# Nanobody substitutions against a Micrococcales acyltransferase

Target acyltransferase: MEHRAPVFQNEGTIHFGDRAEFSGAEARSFIRAIGGAVIEVGNRSYMNSGVTLTAVERIVIGDDVKLGSFVAISDYGSHELFAGSGIVRAPVVIGNNVWIGRGSFVMPGVTIGDNSVIGAGSVVTKDIPANSVAFGSPARVTKTLPETSAPRR

Starting nanobody, numbered sequentially along its chain: QVQLVESGGGSVQAGGSLRLSCAASGSSIRLFAMAWFRQAPGKGREGVAVISDKTYYADAVKGRFTISQDNAKNTLYLQMNSLKPEDTAMYYCAAGARTGDISLLFPPETYKYWGQGTQVTVSS

The two are predicted to dock like this:
Amino acid sequence: MEHRAPVFQNEGTIHFGDRAEFSGAEARSFIRAIGGAVIEVGNRSYMNSGVTLTAVERIVIGDDVKLGSFVAISDYGSHELFAGSGIVRAPVVIGNNVWIGRGSFVMPGVTIGDNSVIGAGSVVTKDIPANSVAFGSPARVTKTLPETSAPRR
Amino acid sequence: QVQLVESGGGSVQAGGSLRLSCAASGSSIRLFAMAWFRQAPGKGREGVAVISDKTYYADAVKGRFTISQDNAKNTLYLQMNSLKPEDTAMYYCAAGARTGDISLLFPPETYKYWGQGTQVTVSS
Repeated sequence: MEHRAPVFQNEGTIHFGDRAEFSGAEARSFIRAIGGAVIEVGNRSYMNSGVTLTAVERIVIGDDVKLGSFVAISDYGSHELFAGSGIVRAPVVIGNNVWIGRGSFVMPGVTIGDNSVIGAGSVVTKDIPANSVAFGSPARVTKTLPETSAPRR
Repeated sequence: QVQLVESGGGSVQAGGSLRLSCAASGSSIRLFAMAWFRQAPGKGREGVAVISDKTYYADAVKGRFTISQDNAKNTLYLQMNSLKPEDTAMYYCAAGARTGDISLLFPPETYKYWGQGTQVTVSS
């Protein structure tokens, strides 16, 4: 089975650091910077199949990050969540050495601190502290990890 | 989540210098817009200097203050020279979303994380 390259729609800036890697084995990823938006992905970070990054303002992803298959990250909502709420627009920051499990969704405005792990199938609606494991829809912190500077393998 | 702790404030006579530091933990400051704000008694917080895609300064401090950061130490600095009595304020370190839009860099409402502040007092 051939690997397929990500689809890029770049109306702004999309930058990948050294040794960033992608897989398209199951499905192509979509990386979209709309209306002058910025997407930055740090060194040695990895995106599995079917990842969607869509920015209207900014998505910043650090070094040594692993995004599981079908992870979706967006800094905006397409529809109002409830009457009068407006469409949410807020930049997303993913720290260094973060692992986001398959099928997880990261909501606009979320910051995930360094070294944290997000379990598969999670919906991250609020900030996640550094050195934490979080699961669920909505994601809740369930465990604190020892502090480390070493990337996960 | 970012924790910020300022230091280096103090009292100095007009014309003097101070260097403020802001130690950060929880995330790399490289991933954020990093800023110094100040608040004089009875006034709102005002932006002083910002590092984002570029470096920006409020007009009142241009040529006198220099913002810098050391990503390896995860520390933000403000070198304040030629201090004036009107620079007297509580100084805050702040972190927010990086942007190239200057209209979004100076309002305090755009910054998500704040330190506790360090006092700078400049006497005549």

All structures and changes in binding described here are predictions, not measurements.

## p.Thr99Ser

What does p.Thr99Ser do in the nanobody's CDR3? The variant comes out ahead in the prediction and becomes the running best. Serine lacks one methyl group, but both residues only graze target Arg58, so the contacts leave the gain unexplained.

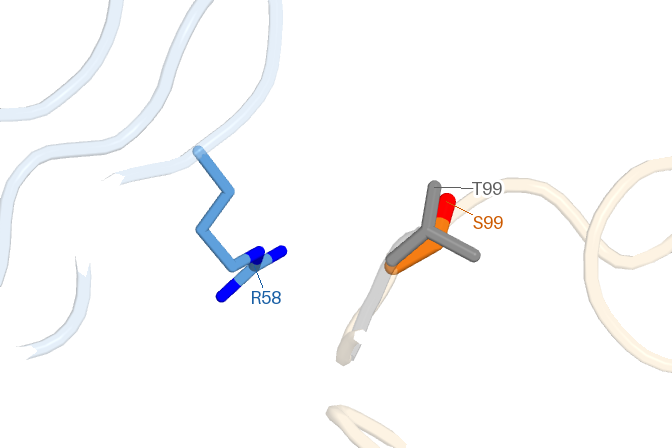
p.Thr99Ser beside target Arg58, with the old side chain gray, the new one orange and target residues blue. Each close-up shows one of several predicted models, with close polar atoms joined by dashes; the text follows the consensus of the predictions, so the two can differ.

## p.Ser99Thr, p.Gly100Ser and p.Pro107Asp

How do these three CDR3 substitutions fare together? They are predicted to destabilize the complex, so Ser99 stays. Position 100 loses its faint contact with target Arg58, binder Gln1 leaves target Asp127, and position 107 makes no lasting contact either way. Undoing the previous gain may contribute.

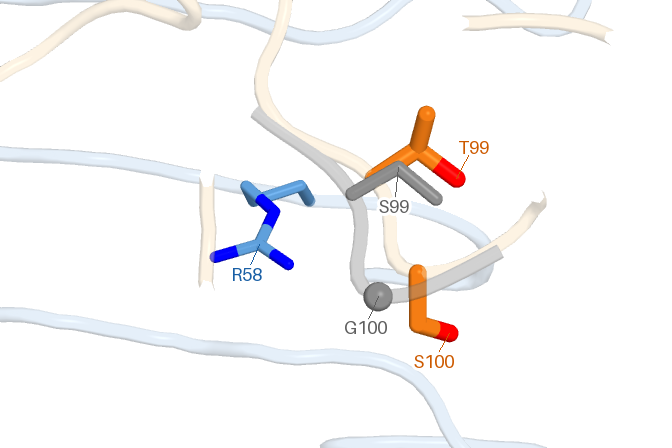
p.Ser99Thr and p.Gly100Ser near target Arg58.

## p.Gly26His, p.Asp53Tyr and p.Tyr113Arg

What follows from one substitution in each CDR? This variant comes out far behind in the prediction, with no reliable binding arrangement. In the running best, binder Gly26 hydrogen-bonds backbone to backbone with target Asp114, binder Asp53 forms a salt bridge with target Arg58, and binder Tyr113 hydrogen-bonds to target Thr111 and Asp127. Tyrosine cannot keep that salt bridge, but any of the three could be responsible.

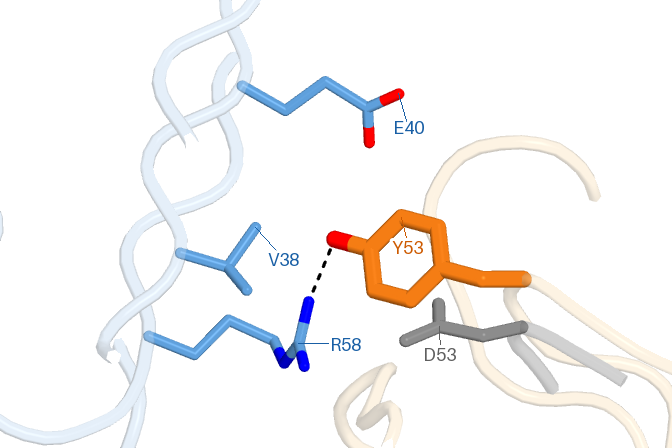
p.Asp53Tyr with target Val38, Glu40 and Arg58.

## p.Ser27Asp, p.Leu31Phe and p.Arg98Val

What if two CDR1 substitutions accompany one in CDR3? They are predicted to destabilize the complex severely, leaving its geometry uncertain. Binder Leu31 normally nestles against target Val60, Gly62, Val93 and Gly95, where phenylalanine may be too bulky. Binder Arg98 lies along target Arg58 and pairs with target Glu40, and valine has neither its reach nor its charge. Binder Ser27 makes only glancing contact. The effects cannot be separated.

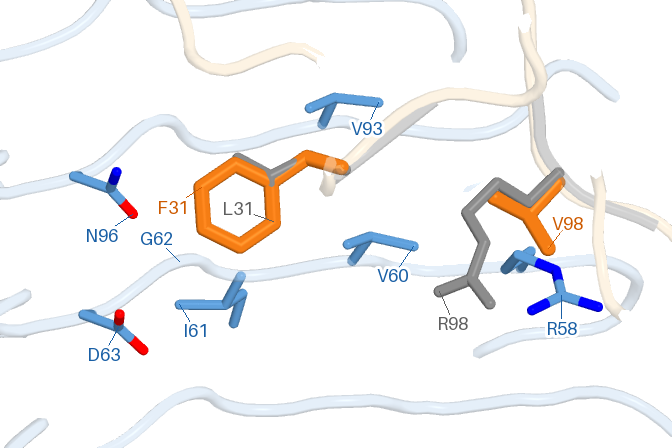
p.Leu31Phe and p.Arg98Val, overlaid on the earlier design's pose, with target Arg58, Val60, Gly62 and Val93.

## p.Leu31Ala

What does p.Leu31Ala do alone? It comes out far behind in the prediction, and the nanobody has no dependable placement. The target's two valines and two glycines offer a largely nonpolar surface that leucine covers. Alanine's lone methyl group probably reaches too little of it.

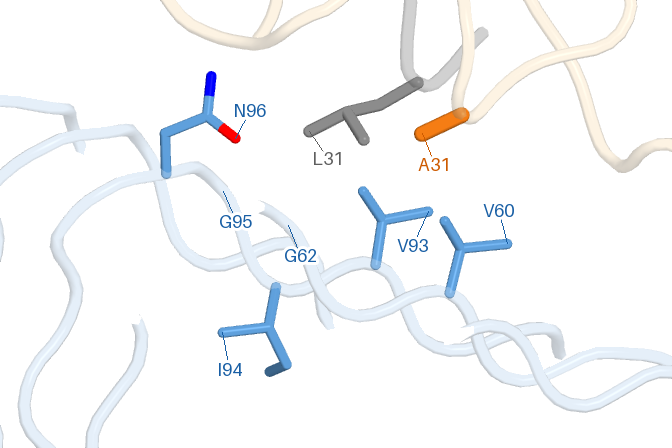
p.Leu31Ala with target Val60, Gly62, Val93 and Gly95.

## p.Gly26Asp, p.Ser27Glu and p.Leu31Val

How does CDR1 respond to this trio? The substitutions are predicted to destabilize the complex greatly, and no convincing arrangement emerges. Two new acidic side chains would sit near target Asp114, inviting repulsion, while valine is shorter than the leucine that spans target Val60 and Val93. Either could matter.

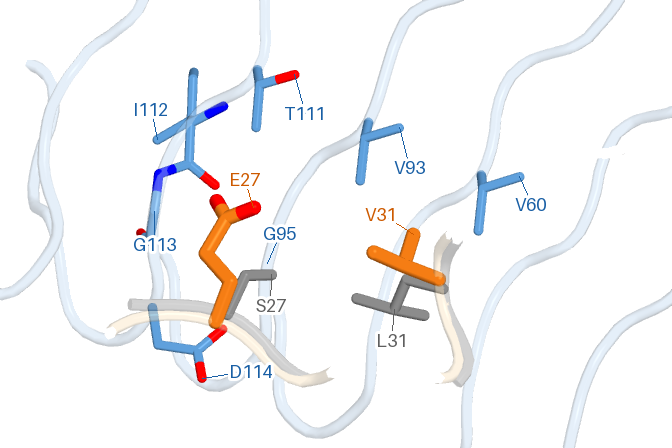
p.Leu31Val and p.Ser27Glu, overlaid on the earlier design's pose, with target Val60, Val93, Gly95 and Asp114.

## p.Pro108Glu

Does p.Pro108Glu in CDR3 make a difference? The variant comes out about level in the prediction and is not kept. Neither residue contacts the target consistently, which probably explains why a new charge has so little effect.

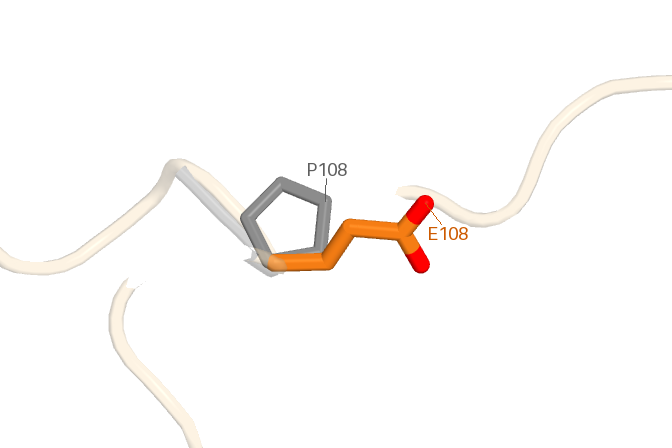
p.Pro108Glu, with no target residue near enough to draw.

## p.Ser28Tyr, p.Arg98Trp and p.Lys112Ser

What happens with two new aromatic residues and a serine? The prediction puts this variant far behind, without a trustworthy docking position. Binder Ser28 had hydrogen-bonded to target Asn96. Binder Lys112 had formed a salt bridge with target Asp127 and hydrogen bonds to target Thr111 and the Gly109 backbone. Serine is too short to replace that network, and tryptophan removes the charge at 98, so several causes are plausible.

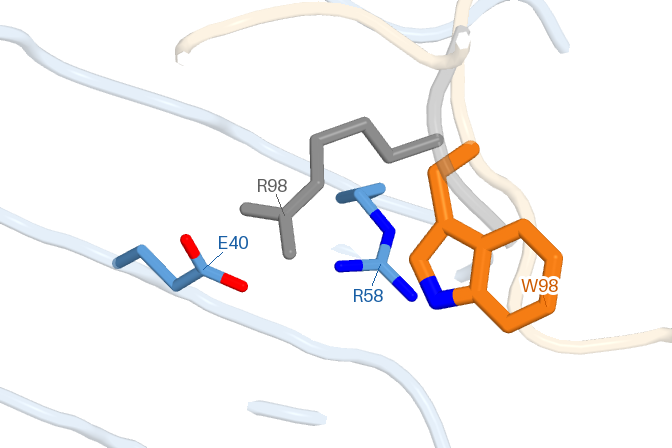
p.Arg98Trp, overlaid on the earlier design's pose, with target Glu40 and Arg58.

## p.Gly26His, p.Ser28Leu and p.Lys112Asn

How does this combination of CDR1 and CDR3 substitutions compare? It is predicted to destabilize the complex sharply, with the binding geometry unresolved. Leucine's side chain cannot hydrogen-bond to target Asn96, asparagine cannot form a salt bridge with target Asp127, and histidine may disturb the backbone pairing with target Asp114. None is tested alone.

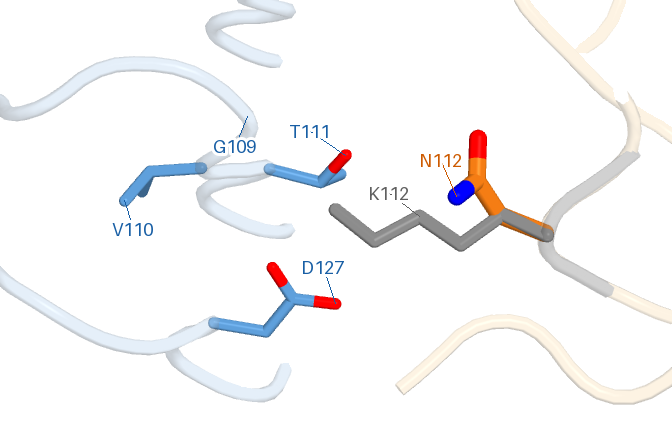
p.Lys112Asn, overlaid on the earlier design's pose, with target Gly109, Val110, Thr111 and Asp127.

## p.Lys112Asp

What does reversing the charge at position 112 do? The variant falls far behind in the prediction and cannot be placed with confidence. Lysine's ammonium group serves target Gly109, Thr111 and Asp127 at once. Aspartate cannot donate those hydrogen bonds and probably repels the target's acid, suggesting that this site needs a long, positive side chain.

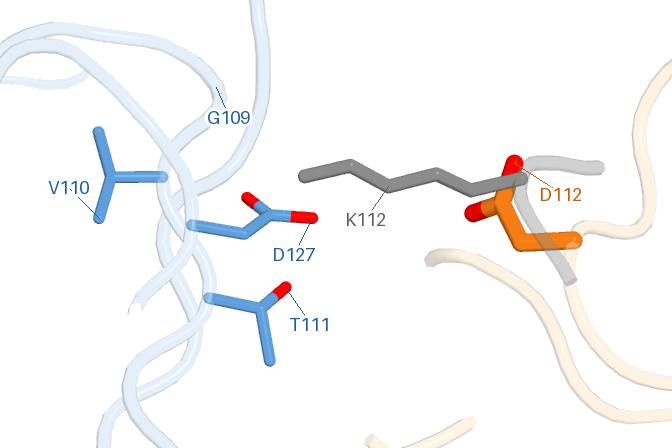
p.Lys112Asp with target Gly109, Val110, Thr111 and Asp127.

## p.Arg98Ile

How does p.Arg98Ile fare by itself? It is predicted to destabilize the complex strongly, leaving no credible arrangement. Besides pairing with target Glu40, the binder's arginine rests against target Arg58 despite their like charges, and shares a hydrogen bond with it involving the backbone. Short, branched, uncharged isoleucine may be unable to lie the same way.

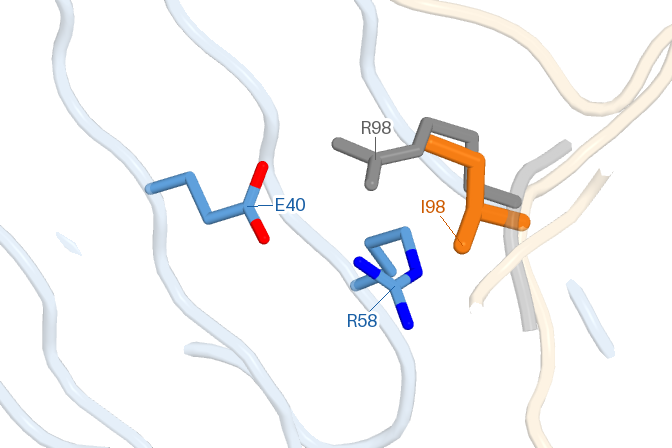
p.Arg98Ile with target Glu40 and Arg58.

## p.Arg98Lys

And p.Arg98Lys? The prediction is essentially unchanged, so arginine stays. Lysine still lies against target Arg58, but the hydrogen bond and the salt bridge to target Glu40 disappear, as does binder Gln1's contact with target Asp127. Set beside isoleucine, this suggests that a long, flexible, positive side chain matters more than that particular salt bridge.

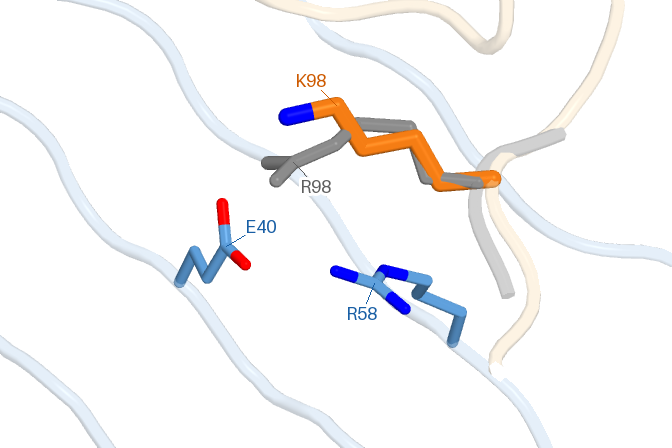
p.Arg98Lys with target Glu40 and Arg58.

## p.Arg30Tyr, p.Arg98His and p.Ser99Asp

What comes of replacing two arginines and adding an aspartate? In the prediction the variant comes out far behind, its position on the target uncertain. Tyrosine gives up binder Arg30's salt bridge to target Asp63. Histidine is shorter than arginine and mostly neutral, and binder Asp99 adds a negative charge next to it. Their individual shares are unknown.

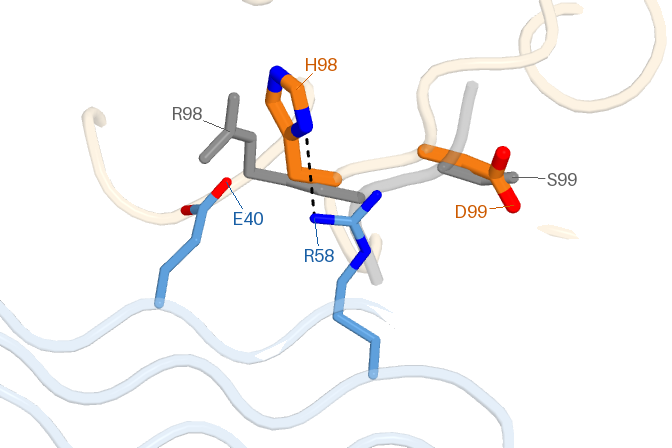
p.Arg98His and p.Ser99Asp with target Glu40 and Arg58.

## p.Leu31Asn

What does the polar substitution p.Leu31Asn do? It comes out behind in the prediction, though less drastically than alanine. Asparagine keeps contact with target Val60 and hydrogen-bonds to target Asn96, but loses target Gly62, Val93 and Gly95. Binder Ser28 also gains hydrogen bonds to target Asp114. Near-leucine size and new polar bonds appear to compensate only partly for the lost packing.

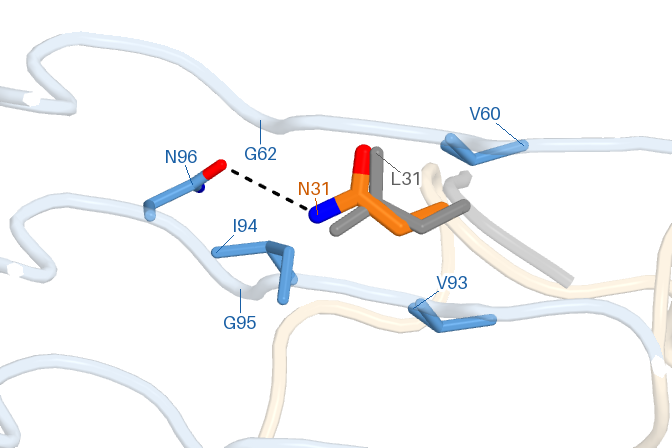
p.Leu31Asn with target Val60, Gly62, Val93, Gly95 and Asn96.

## p.Ser28Asp

How does p.Ser28Asp in CDR1 compare? It ties, roughly, with the running best in the prediction and is not carried forward. Aspartate preserves the hydrogen bond to target Asn96, so another small polar residue seems acceptable. Binder Gln1 loses contact with target Asp127, and binder Tyr113 its hydrogen bond to target Thr111, at little apparent cost.

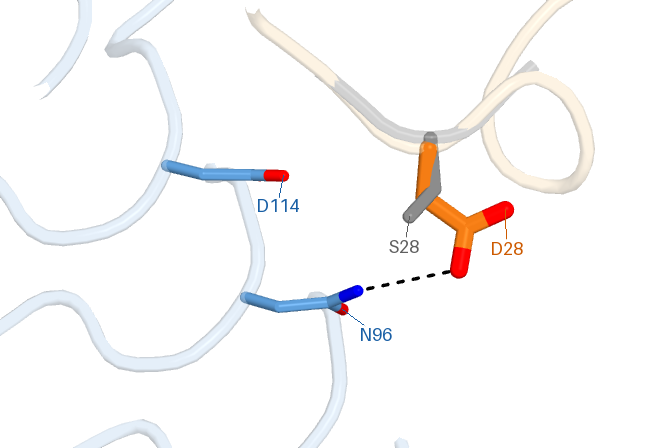
p.Ser28Asp with target Asn96 and Asp114.

## p.Ser27His, p.Ala33Ser and p.Ile102Val

What do these substitutions in CDR1 and CDR3 do together? They are predicted to stabilize the complex, and the variant becomes the running best. Binder Ser27 brushed target Gly95 and Asp114, whereas histidine brushes only the latter. Positions 33 and 102 have no persistent target contact before or after. Binder Ser28 gains side-chain and backbone hydrogen bonds to target Asp114, while the Gln1 and Tyr113 contacts lost in the previous variant go here too. The new bonds may help, but they also appear with p.Leu31Asn, and no single substitution can be credited.

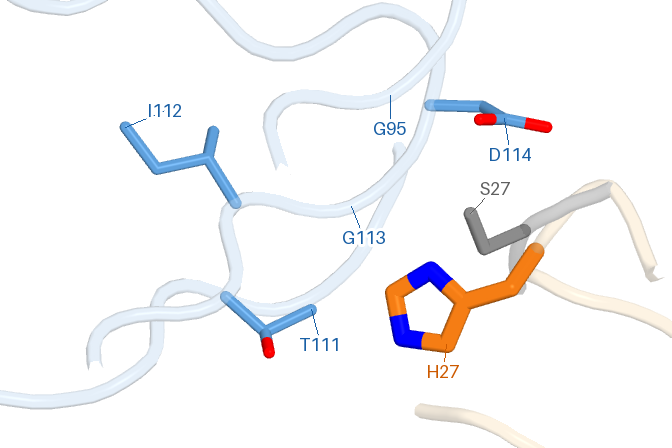
p.Ser27His with target Gly95, Thr111, Gly113 and Asp114.

## What the predictions favor

The best design overall carries p.Ser27His, p.Ala33Ser, p.Thr99Ser and p.Ile102Val. It comes out far ahead of the start in the prediction, with a confidently modelled interface.

Its sequence: QVQLVESGGGSVQAGGSLRLSCAASGHSIRLFSMAWFRQAPGKGREGVAVISDKTYYADAVKGRFTISQDNAKNTLYLQMNSLKPEDTAMYYCAAGARSGDVSLLFPPETYKYWGQGTQVTVSS

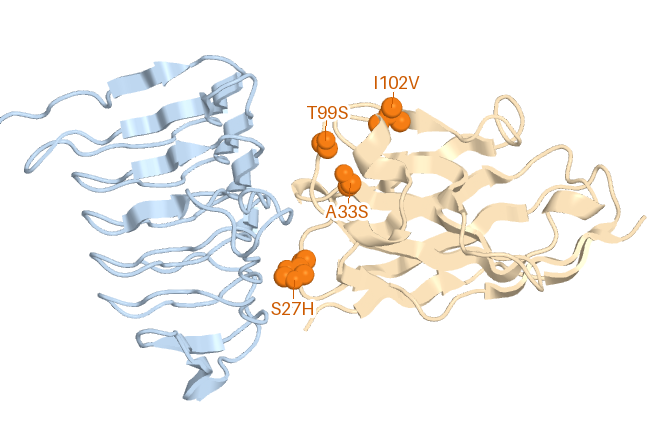
The whole final complex, with the target pale blue, the binder pale orange and side chains that differ from the start as orange spheres.

Three binder positions have the clearest support. At 31, the predictions favor leucine, covering the target's strand residues Val60 and Val93 and loop residues Gly62 and Gly95. At 112, they favor lysine, reaching target Gly109, Thr111 and Asp127. At 98, they favor arginine or lysine lying along target Arg58; the salt bridge to target Glu40 seems dispensable and is absent from the final model.

Around these, a small polar residue at binder position 28 suits target Asn96. Binder Gly26, Arg30, Asp53 and Tyr113 pair with target Asp114, Asp63, Arg58 and Asp127 respectively, though they change only in combinations, so their separate importance is uncertain. Binder Phe32 rests on target Val93 and Thr111, and binder Ala97 on target Pro91; neither is varied.

The predictions argue against a tiny or polar residue at 31, a short branched one at 98 and an acid at 112. The modelled gains come from leaving those anchors intact and changing residues that have little direct contact with the target.